# A helical minibinder for bacterial translation initiation factor IF-3

The starting design is an 87-residue minibinder that lays its first helix across IF-3, with support from its second. The structures and binding outcomes described here are all computed, with no affinity measurements behind them.

Target sequence: MANENVRWKEVRLIDENGVQLGVVNSREALSLAKERGYDLVAVASSSNPPVCKLVDLGKYIYEQNKREKEARRKQTKVEVKQMRYKLKIDSNDISIKNKKVREFIEYGNRVNIQLWFRGRELAYPDKGFELADKIIQAFSDIAIVSFKPKMEGRNMIFSLEPNKETLKRFKERRDKDAKKNENEQVSSKKI

Starting design: SESEEERAERILLARIEMKEAHRELFQLYLDRQEAKGAPEEVVRAFVSKLASEFDAAFERFKNLSAEEFKRAFDRFVARMLEEILAQ

The predicted pose of the binder on its target:
Amino acid sequence: MANENVRWKEVRLIDENGVQLGVVNSREALSLAKERGYDLVAVASSSNPPVCKLVDLGKYIYEQNKREKEARRKQTKVEVKQMRYKLKIDSNDISIKNKKVREFIEYGNRVNIQLWFRGRELAYPDKGFELADKIIQAFSDIAIVSFKPKMEGRNMIFSLEPNKETLKRFKERRDKDAKKNENEQVSSKKI
Amino acid sequence: SESEEERAERILLARIEMKEAHRELFQLYLDRQEAKGAPEEVVRAFVSKLASEFDAAFERFKNLSAEEFKRAFDRFVARMLEEILAQ
Repeated sequence: MANENVRWKEVRLIDENGVQLGVVNSREALSLAKERGYDLVAVASSSNPPVCKLVDLGKYIYEQNKREKEARRKQTKVEVKQMRYKLKIDSNDISIKNKKVREFIEYGNRVNIQLWFRGRELAYPDKGFELADKIIQAFSDIAIVSFKPKMEGRNMIFSLEPNKETLKRFKERRDKDAKKNENEQVSSKKI
Repeated sequence: SESEEERAERILLARIEMKEAHRELFQLYLDRQEAKGAPEEVVRAFVSKLASEFDAAFERFKNLSAEEFKRAFDRFVARMLEEILAQ
């Protein structure tokens, strides 16, 4: 709440240097802010009288936007992860690898999956497509196929990327972690 | 062409630059009038006018490109400085 939207009759005014100017009429507070080249911003609206401060609101918003962009970049550094499965993989090994792939996708990464064929196995590409379909199905709750299974040399390759719901959950975790880690005042309450 | 995010940032930067110039000219005016011992009513009338001029100028300039804004801003600040020095 700022400037003309500050409509209380009286406010406790704090100047740009943190000095208390006392309780003043809100119209006088706005006039003073404008004359000094500042904005009038409510900082404690539930107090009696409400507390307002002289602030350069544009500068404050600009710096908050920069911090949010930097925090998102650090937390949302999307990488392309690699995971290789042997064509003849046992259930324990597939469980271990699937757990890791799920973690990668939940953290916003794309995953390039390689199904590795041994010599004689190259004669049976259908077994590779069967395994690929099994893996794709296992992650259908959190991922979509960004590159369909294709034989390339002695590997079958395909890619998974997070679906919309997974990206939403990842961004929410990132935003929560960014607030926790920055040691800055709570600016999210300004909305 | 300019994205909505780029436009919002440009307007925000323009607002910051206007406010910084306003504060500098406000302080310059006050320092000069203190030296003269000018009447408080005269000082308050001018600082109110200065604030109104900066608000109106920002509204006129905020939708300009960065290059157009710089030229308009420089001319405006120069005019306001001349008015201050004429006091």

At one end of helix 1, binder Glu9, Leu12, Leu13 and Ile16 gather around target Tyr62. Further along, binder Lys19, His22 and Arg23 cover a target loop at Gly37, and binder Phe26 meets target Glu35 and Arg36. Binder Arg15, Glu20 and Arg23 form salt bridges with target Asp39, Lys59 and Asp56, respectively, while helix 2 reaches target Glu35.

Each variant is made from and compared with the reference, the best design so far, initially the starting design.

## R23S and F26V

R23S with F26V is predicted to impair binding severely. Binder Arg23 pairs with target Asp56 and hydrogen-bonds to the Gly37 backbone, while binder Phe26 covers target Glu35 and Arg36. The shorter replacements probably cannot span these gaps. The variant has no reliable placement on the target, so its own contacts are unknown.

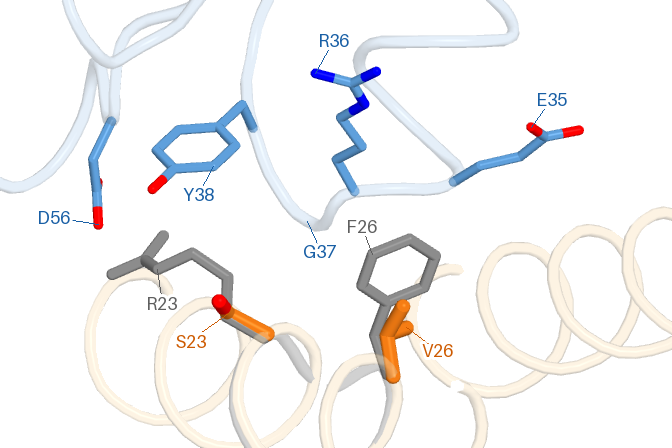
R23S and F26V overlaid on the reference pose, with old side chains gray, new ones orange and target residues, including Glu35, Arg36 and Asp56, blue. Each close-up shows one of several predicted models, with close polar atoms joined by dashes; some don't hold up in repeat predictions, and the text doesn't count them.

## E9F and R15L

The E9F, R15L variant is a much poorer predicted binder. Leucine cannot keep the salt bridge from binder Arg15 to target Asp39, and phenylalanine puts a bulky ring where binder Glu9 meets target Tyr62. Either loss of charge could matter.

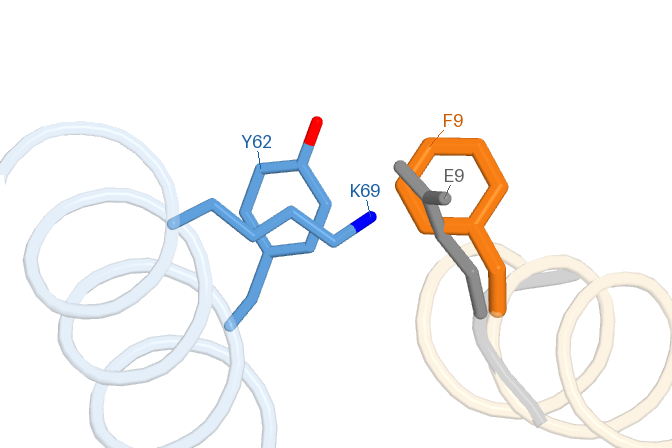
E9F on the reference pose, near target Tyr62 and Lys69.

## K19R and F26Q

With K19R and F26Q, predicted binding is far weaker. Arginine keeps the charge of binder Lys19, but its broader tip may fit poorly against target Gly37. Glutamine removes the aromatic surface lying against target Glu35 and Arg36.

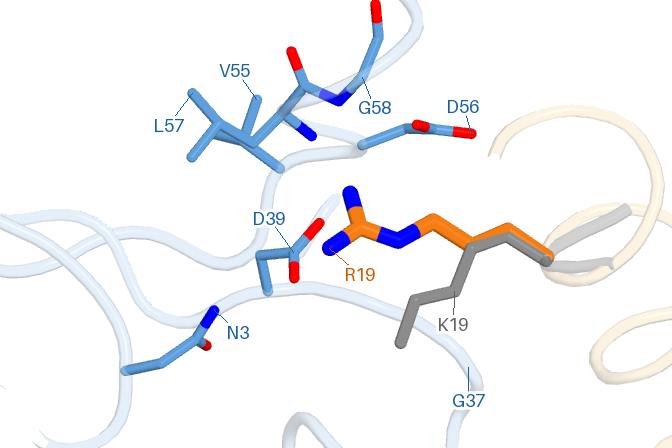
K19R on the reference pose, near target Gly37, Asp39 and Asp56.

## F26Y and E82A

F26Y with E82A is predicted to improve binding. Binder Tyr26 rests against target Glu35 and Arg36 as phenylalanine did, and its hydroxyl may suit these charged neighbors. Binder position 82, in helix 3, has no lasting target contact before or after.

Elsewhere, binder Glu20 settles against target Lys59, binder Arg23 comes near that same positive charge, and binder Ser48 loses its hydrogen bond to target Glu35. These mixed changes do not clearly explain the gain. Both mutations enter the reference.

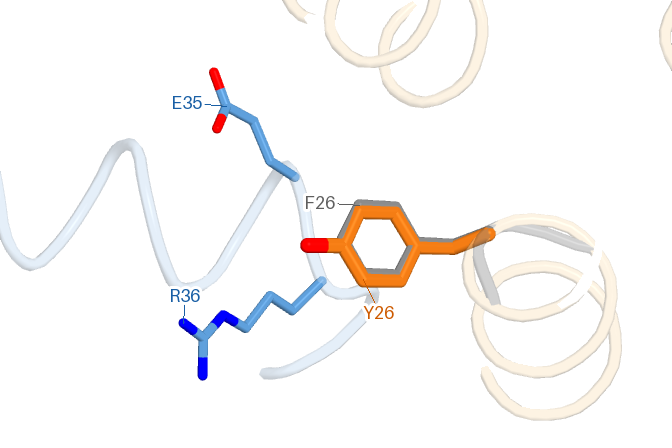
F26Y near target Glu35 and Arg36, with the old binder overlaid on the new pose.

## K19T and A51E

Combining K19T and A51E is expected to hurt binding badly. Threonine is shorter than binder Lys19, which lies against target Gly37, and favors helices less. Binder Ala51, in helix 2, only grazes target Lys34 and Glu35, and a glutamate there might repel the latter.

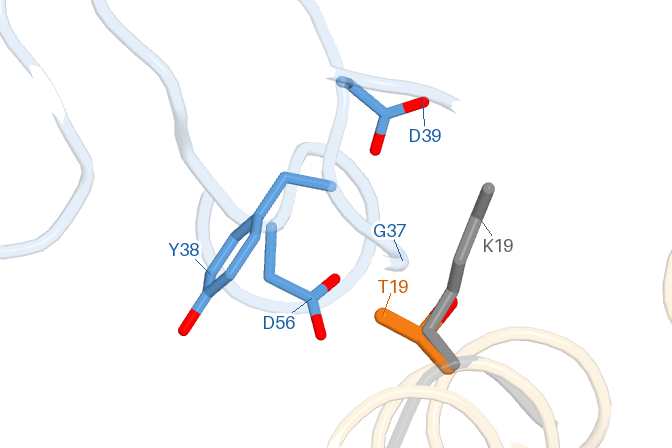
K19T on the reference pose, near target Gly37 and Asp39.

## I16H and Y26K

I16H and Y26K are predicted to destabilize the complex greatly. Binder Ile16 fits against target Gly58, Lys59 and Tyr62, a surface that polar histidine may cover poorly. Lysine at binder position 26 gives up the ring and could bring positive charge near target Arg36.

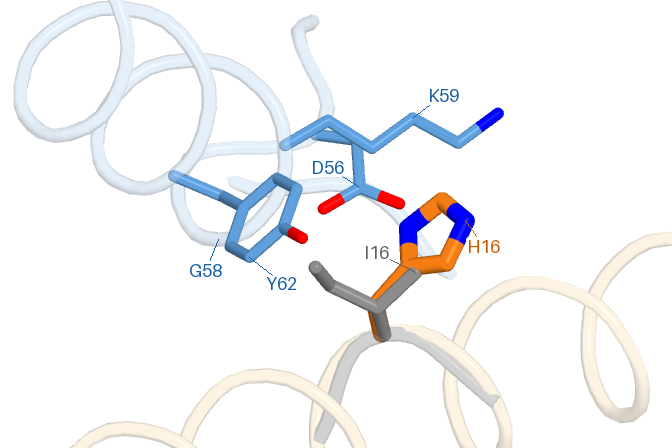
I16H on the reference pose, near target Gly58, Lys59 and Tyr62.

## L12K and E20K

L12K with E20K makes a far poorer predicted binder. The first mutation puts a charge where binder Leu12 makes nonpolar contact with target Gly58, Ile61 and Tyr62. The second replaces a salt bridge to target Lys59 with likely repulsion.

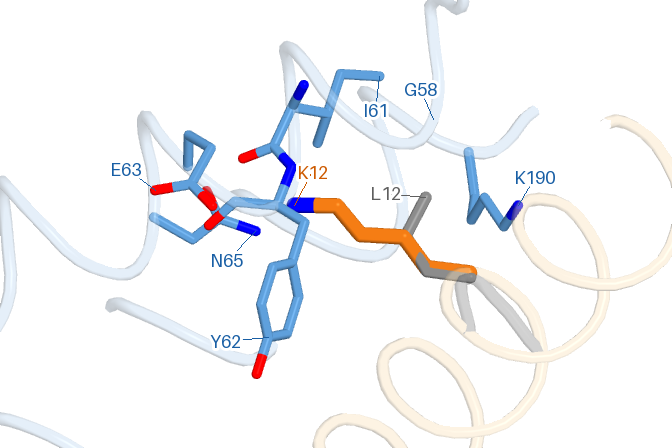
L12K on the reference pose, near target Gly58, Ile61 and Tyr62.

## K19W and H22E

After K19W and H22E, predicted binding is much weaker. Both original binder residues touch target Gly37, where tryptophan may be too large. Glutamate cannot donate a hydrogen bond to the target Glu35 backbone as histidine can, and it adds an acid beside an acid.

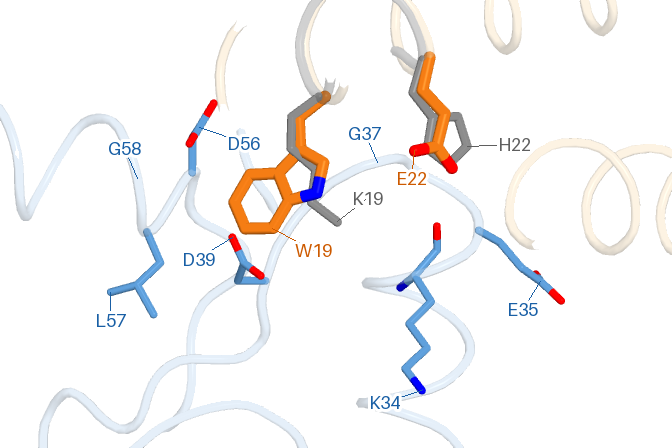
K19W and H22E on the reference pose, near target Glu35, Gly37 and Asp39.

## Y26F and V47R

Y26F plus V47R is predicted to impair binding sharply. Phenylalanine at binder position 26 already met target Glu35 and Arg36 in the starting design, so suspicion falls on V47R. Binder Val47 sits against target Glu35, and arginine may crowd that contact despite its complementary charge.

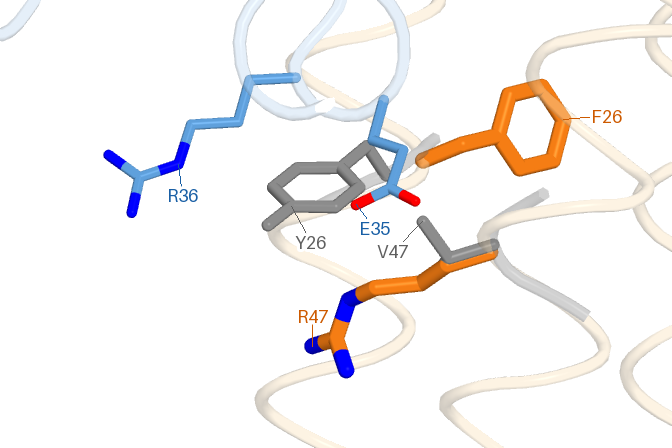
Y26F and V47R on the reference pose, near target Glu35 and Arg36.

## E9D and R23N

The E9D, R23N pair is expected to hurt binding greatly. Aspartate keeps binder position 9 acidic but shortens its reach toward target Tyr62. Asparagine lacks the charge that binder Arg23 offers target Asp56, and probably the length to cover target Gly37 and Tyr38.

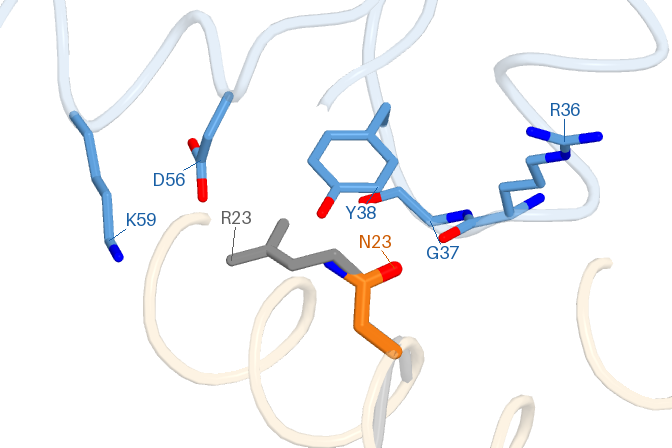
R23N on the reference pose, near target Gly37, Tyr38 and Asp56.

## E5H and H22R

E5H and H22R leave predicted binding far weaker. Binder Glu5 only brushes target Asn183, making H22R the likelier cause. Arginine can donate hydrogen bonds, but may be too long to reproduce the one from binder His22 to the target Glu35 backbone.

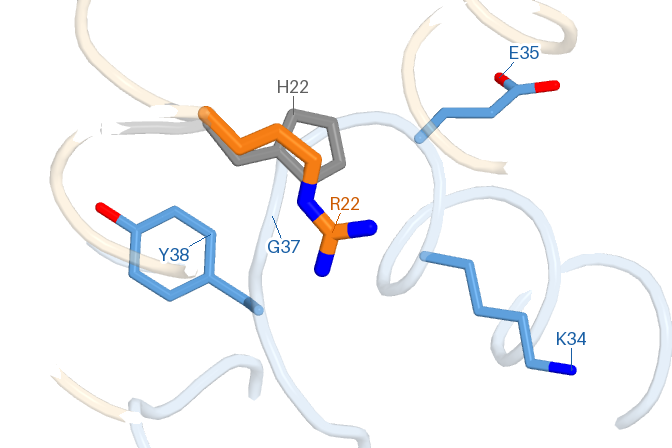
H22R on the reference pose, near target Glu35 and Gly37.

## R15Y and Y26R

R15Y with Y26R is predicted to stabilize the complex. Binder Tyr15 replaces the salt bridge to target Asp39 with a hydrogen bond and lies against both Asp39 and Gly58, suggesting a useful mix of polar and surface contact. Binder Arg26 trades packing against target Glu35 for a hydrogen bond to its backbone, and stays against target Arg36 despite their like charges.

The binder also shifts: its Glu20 no longer rests against target Lys59, and its Arg23 is no longer near that lysine's charge. Neither mutation can be credited alone, and both are carried into the reference.

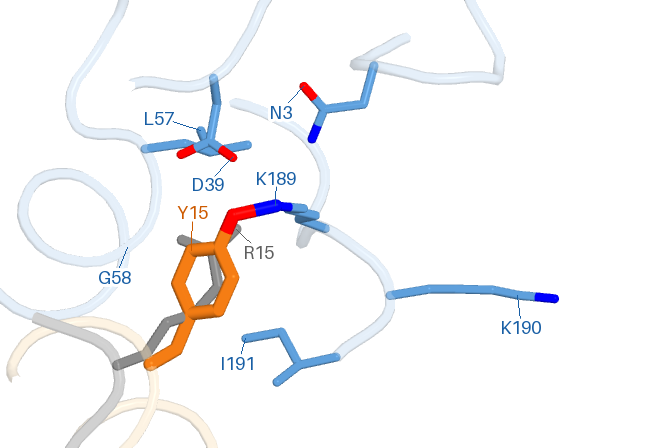
R15Y with target Asp39, Leu57 and Gly58.

## L12F and K19L

The L12F, K19L variant is a much poorer predicted binder than the new reference. A rigid ring may not fit where binder Leu12 meets target Gly58, Ile61 and Tyr62. Leucine at binder position 19 loses lysine's reach and charge beside target Gly37.

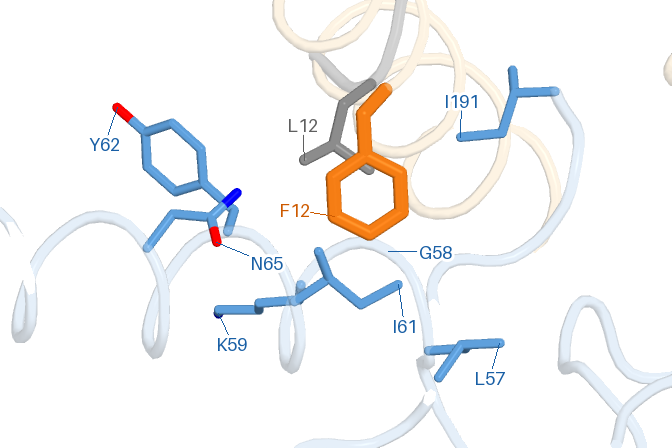
L12F on the reference pose, near target Gly58, Ile61 and Tyr62.

## R23W and F58M

R23W with F58M is predicted to destabilize the complex severely. Tryptophan offers ample surface but cannot form binder Arg23's salt bridge with target Asp56. Binder Phe58, in helix 2, makes no persistent target contact, so any effect there may come through the binder's own fold.

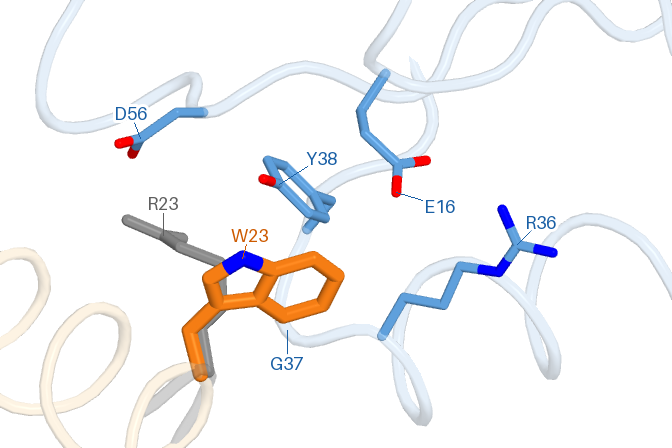
R23W on the reference pose, near target Gly37, Tyr38 and Asp56.

## L12N and R23Y

With L12N and R23Y, predicted binding is far weaker. Asparagine puts a polar amide where binder Leu12 meets target Ile61 and Tyr62. Tyrosine, like the other replacements for binder Arg23, removes the positive charge facing target Asp56.

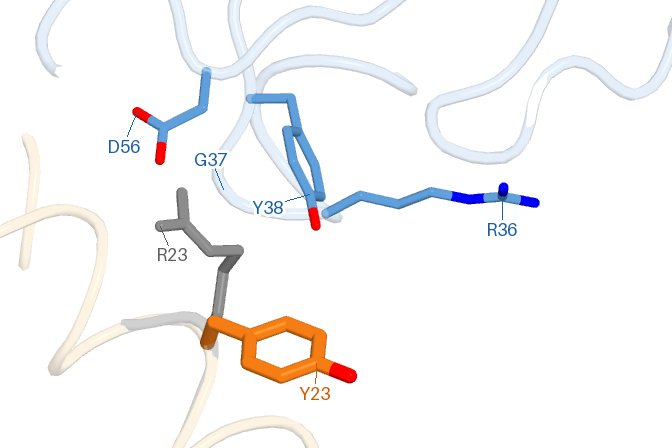
R23Y on the reference pose, near target Gly37, Tyr38 and Asp56.

## L12Y and R26K

L12Y and R26K are expected to hurt binding badly. Tyrosine may overfill binder Leu12's place against target Gly58, Ile61 and Tyr62. Lysine keeps the charge of binder Arg26 but lacks its flat guanidinium group, which may help it engage the target's Glu35 backbone and Arg36.

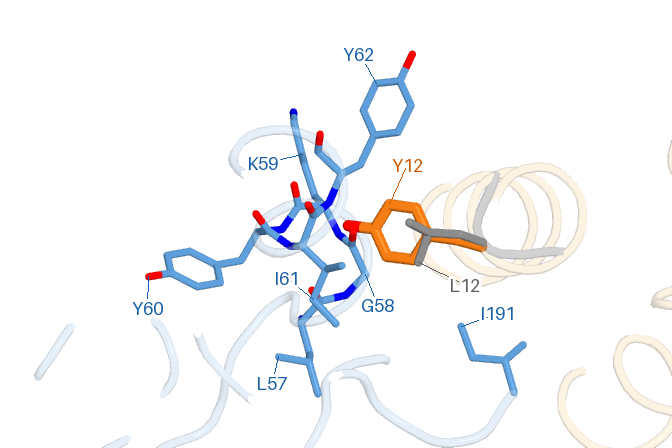
L12Y on the reference pose, near target Gly58, Ile61 and Tyr62.

## E9M and R26K

E9M with R26K is predicted to impair binding greatly. In this reference, binder Glu9 touches target Tyr62 and forms a salt bridge with target Lys69, which methionine cannot keep. Lysine again may fail to reproduce binder Arg26's contacts, though its effect is not isolated.

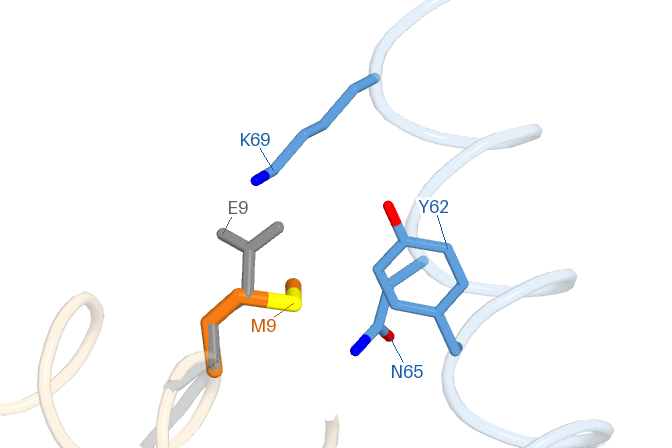
E9M on the reference pose, near target Tyr62 and Lys69.

## The design with R15Y, F26R and E82A

The best design overall carries R15Y, F26R and E82A relative to the start. It is a far better predicted binder than the starting design, with a confidently modelled interface.

Final design: SESEEERAERILLAYIEMKEAHRELRQLYLDRQEAKGAPEEVVRAFVSKLASEFDAAFERFKNLSAEEFKRAFDRFVARMLAEILAQ

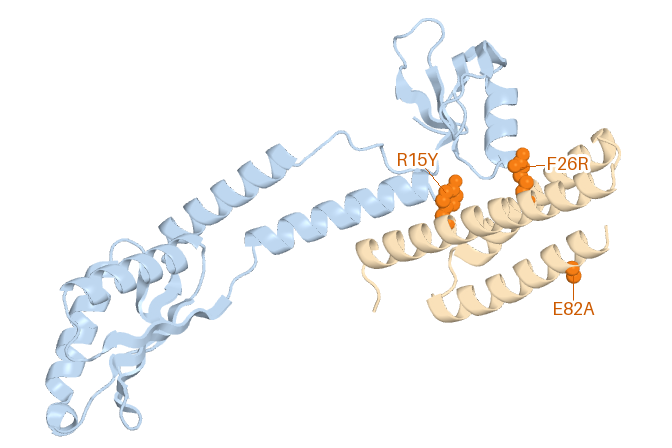
The final complex, with the target pale blue, the binder pale orange and side chains that differ from the start as orange spheres.

## What IF-3 wants from a binder

Because mutations came in pairs, and none of the poorer variants could be placed reliably, preferences at single positions are inferences.

The predictions favor aliphatic side chains at binder positions 12, 13 and 16 around target Tyr62, flanked by binder Glu9 reaching target Lys69. Along the target's Glu35 to Asp39 stretch, they favor hydrogen-bond donors: binder Tyr15 for target Asp39, binder His22 and Arg26 for the target Glu35 backbone, and binder Arg23 for the target Gly37 backbone, with its charge facing Asp56. Binder Lys19 and Val47 are best retained, while position 26 also accommodates phenylalanine or tyrosine.

The predictions disfavor variants with polar or aromatic residues at binder position 12, replacements at 19, 22 or 23, or lysine at 26. Preserving charge is no guarantee: side-chain length and shape appear to matter too.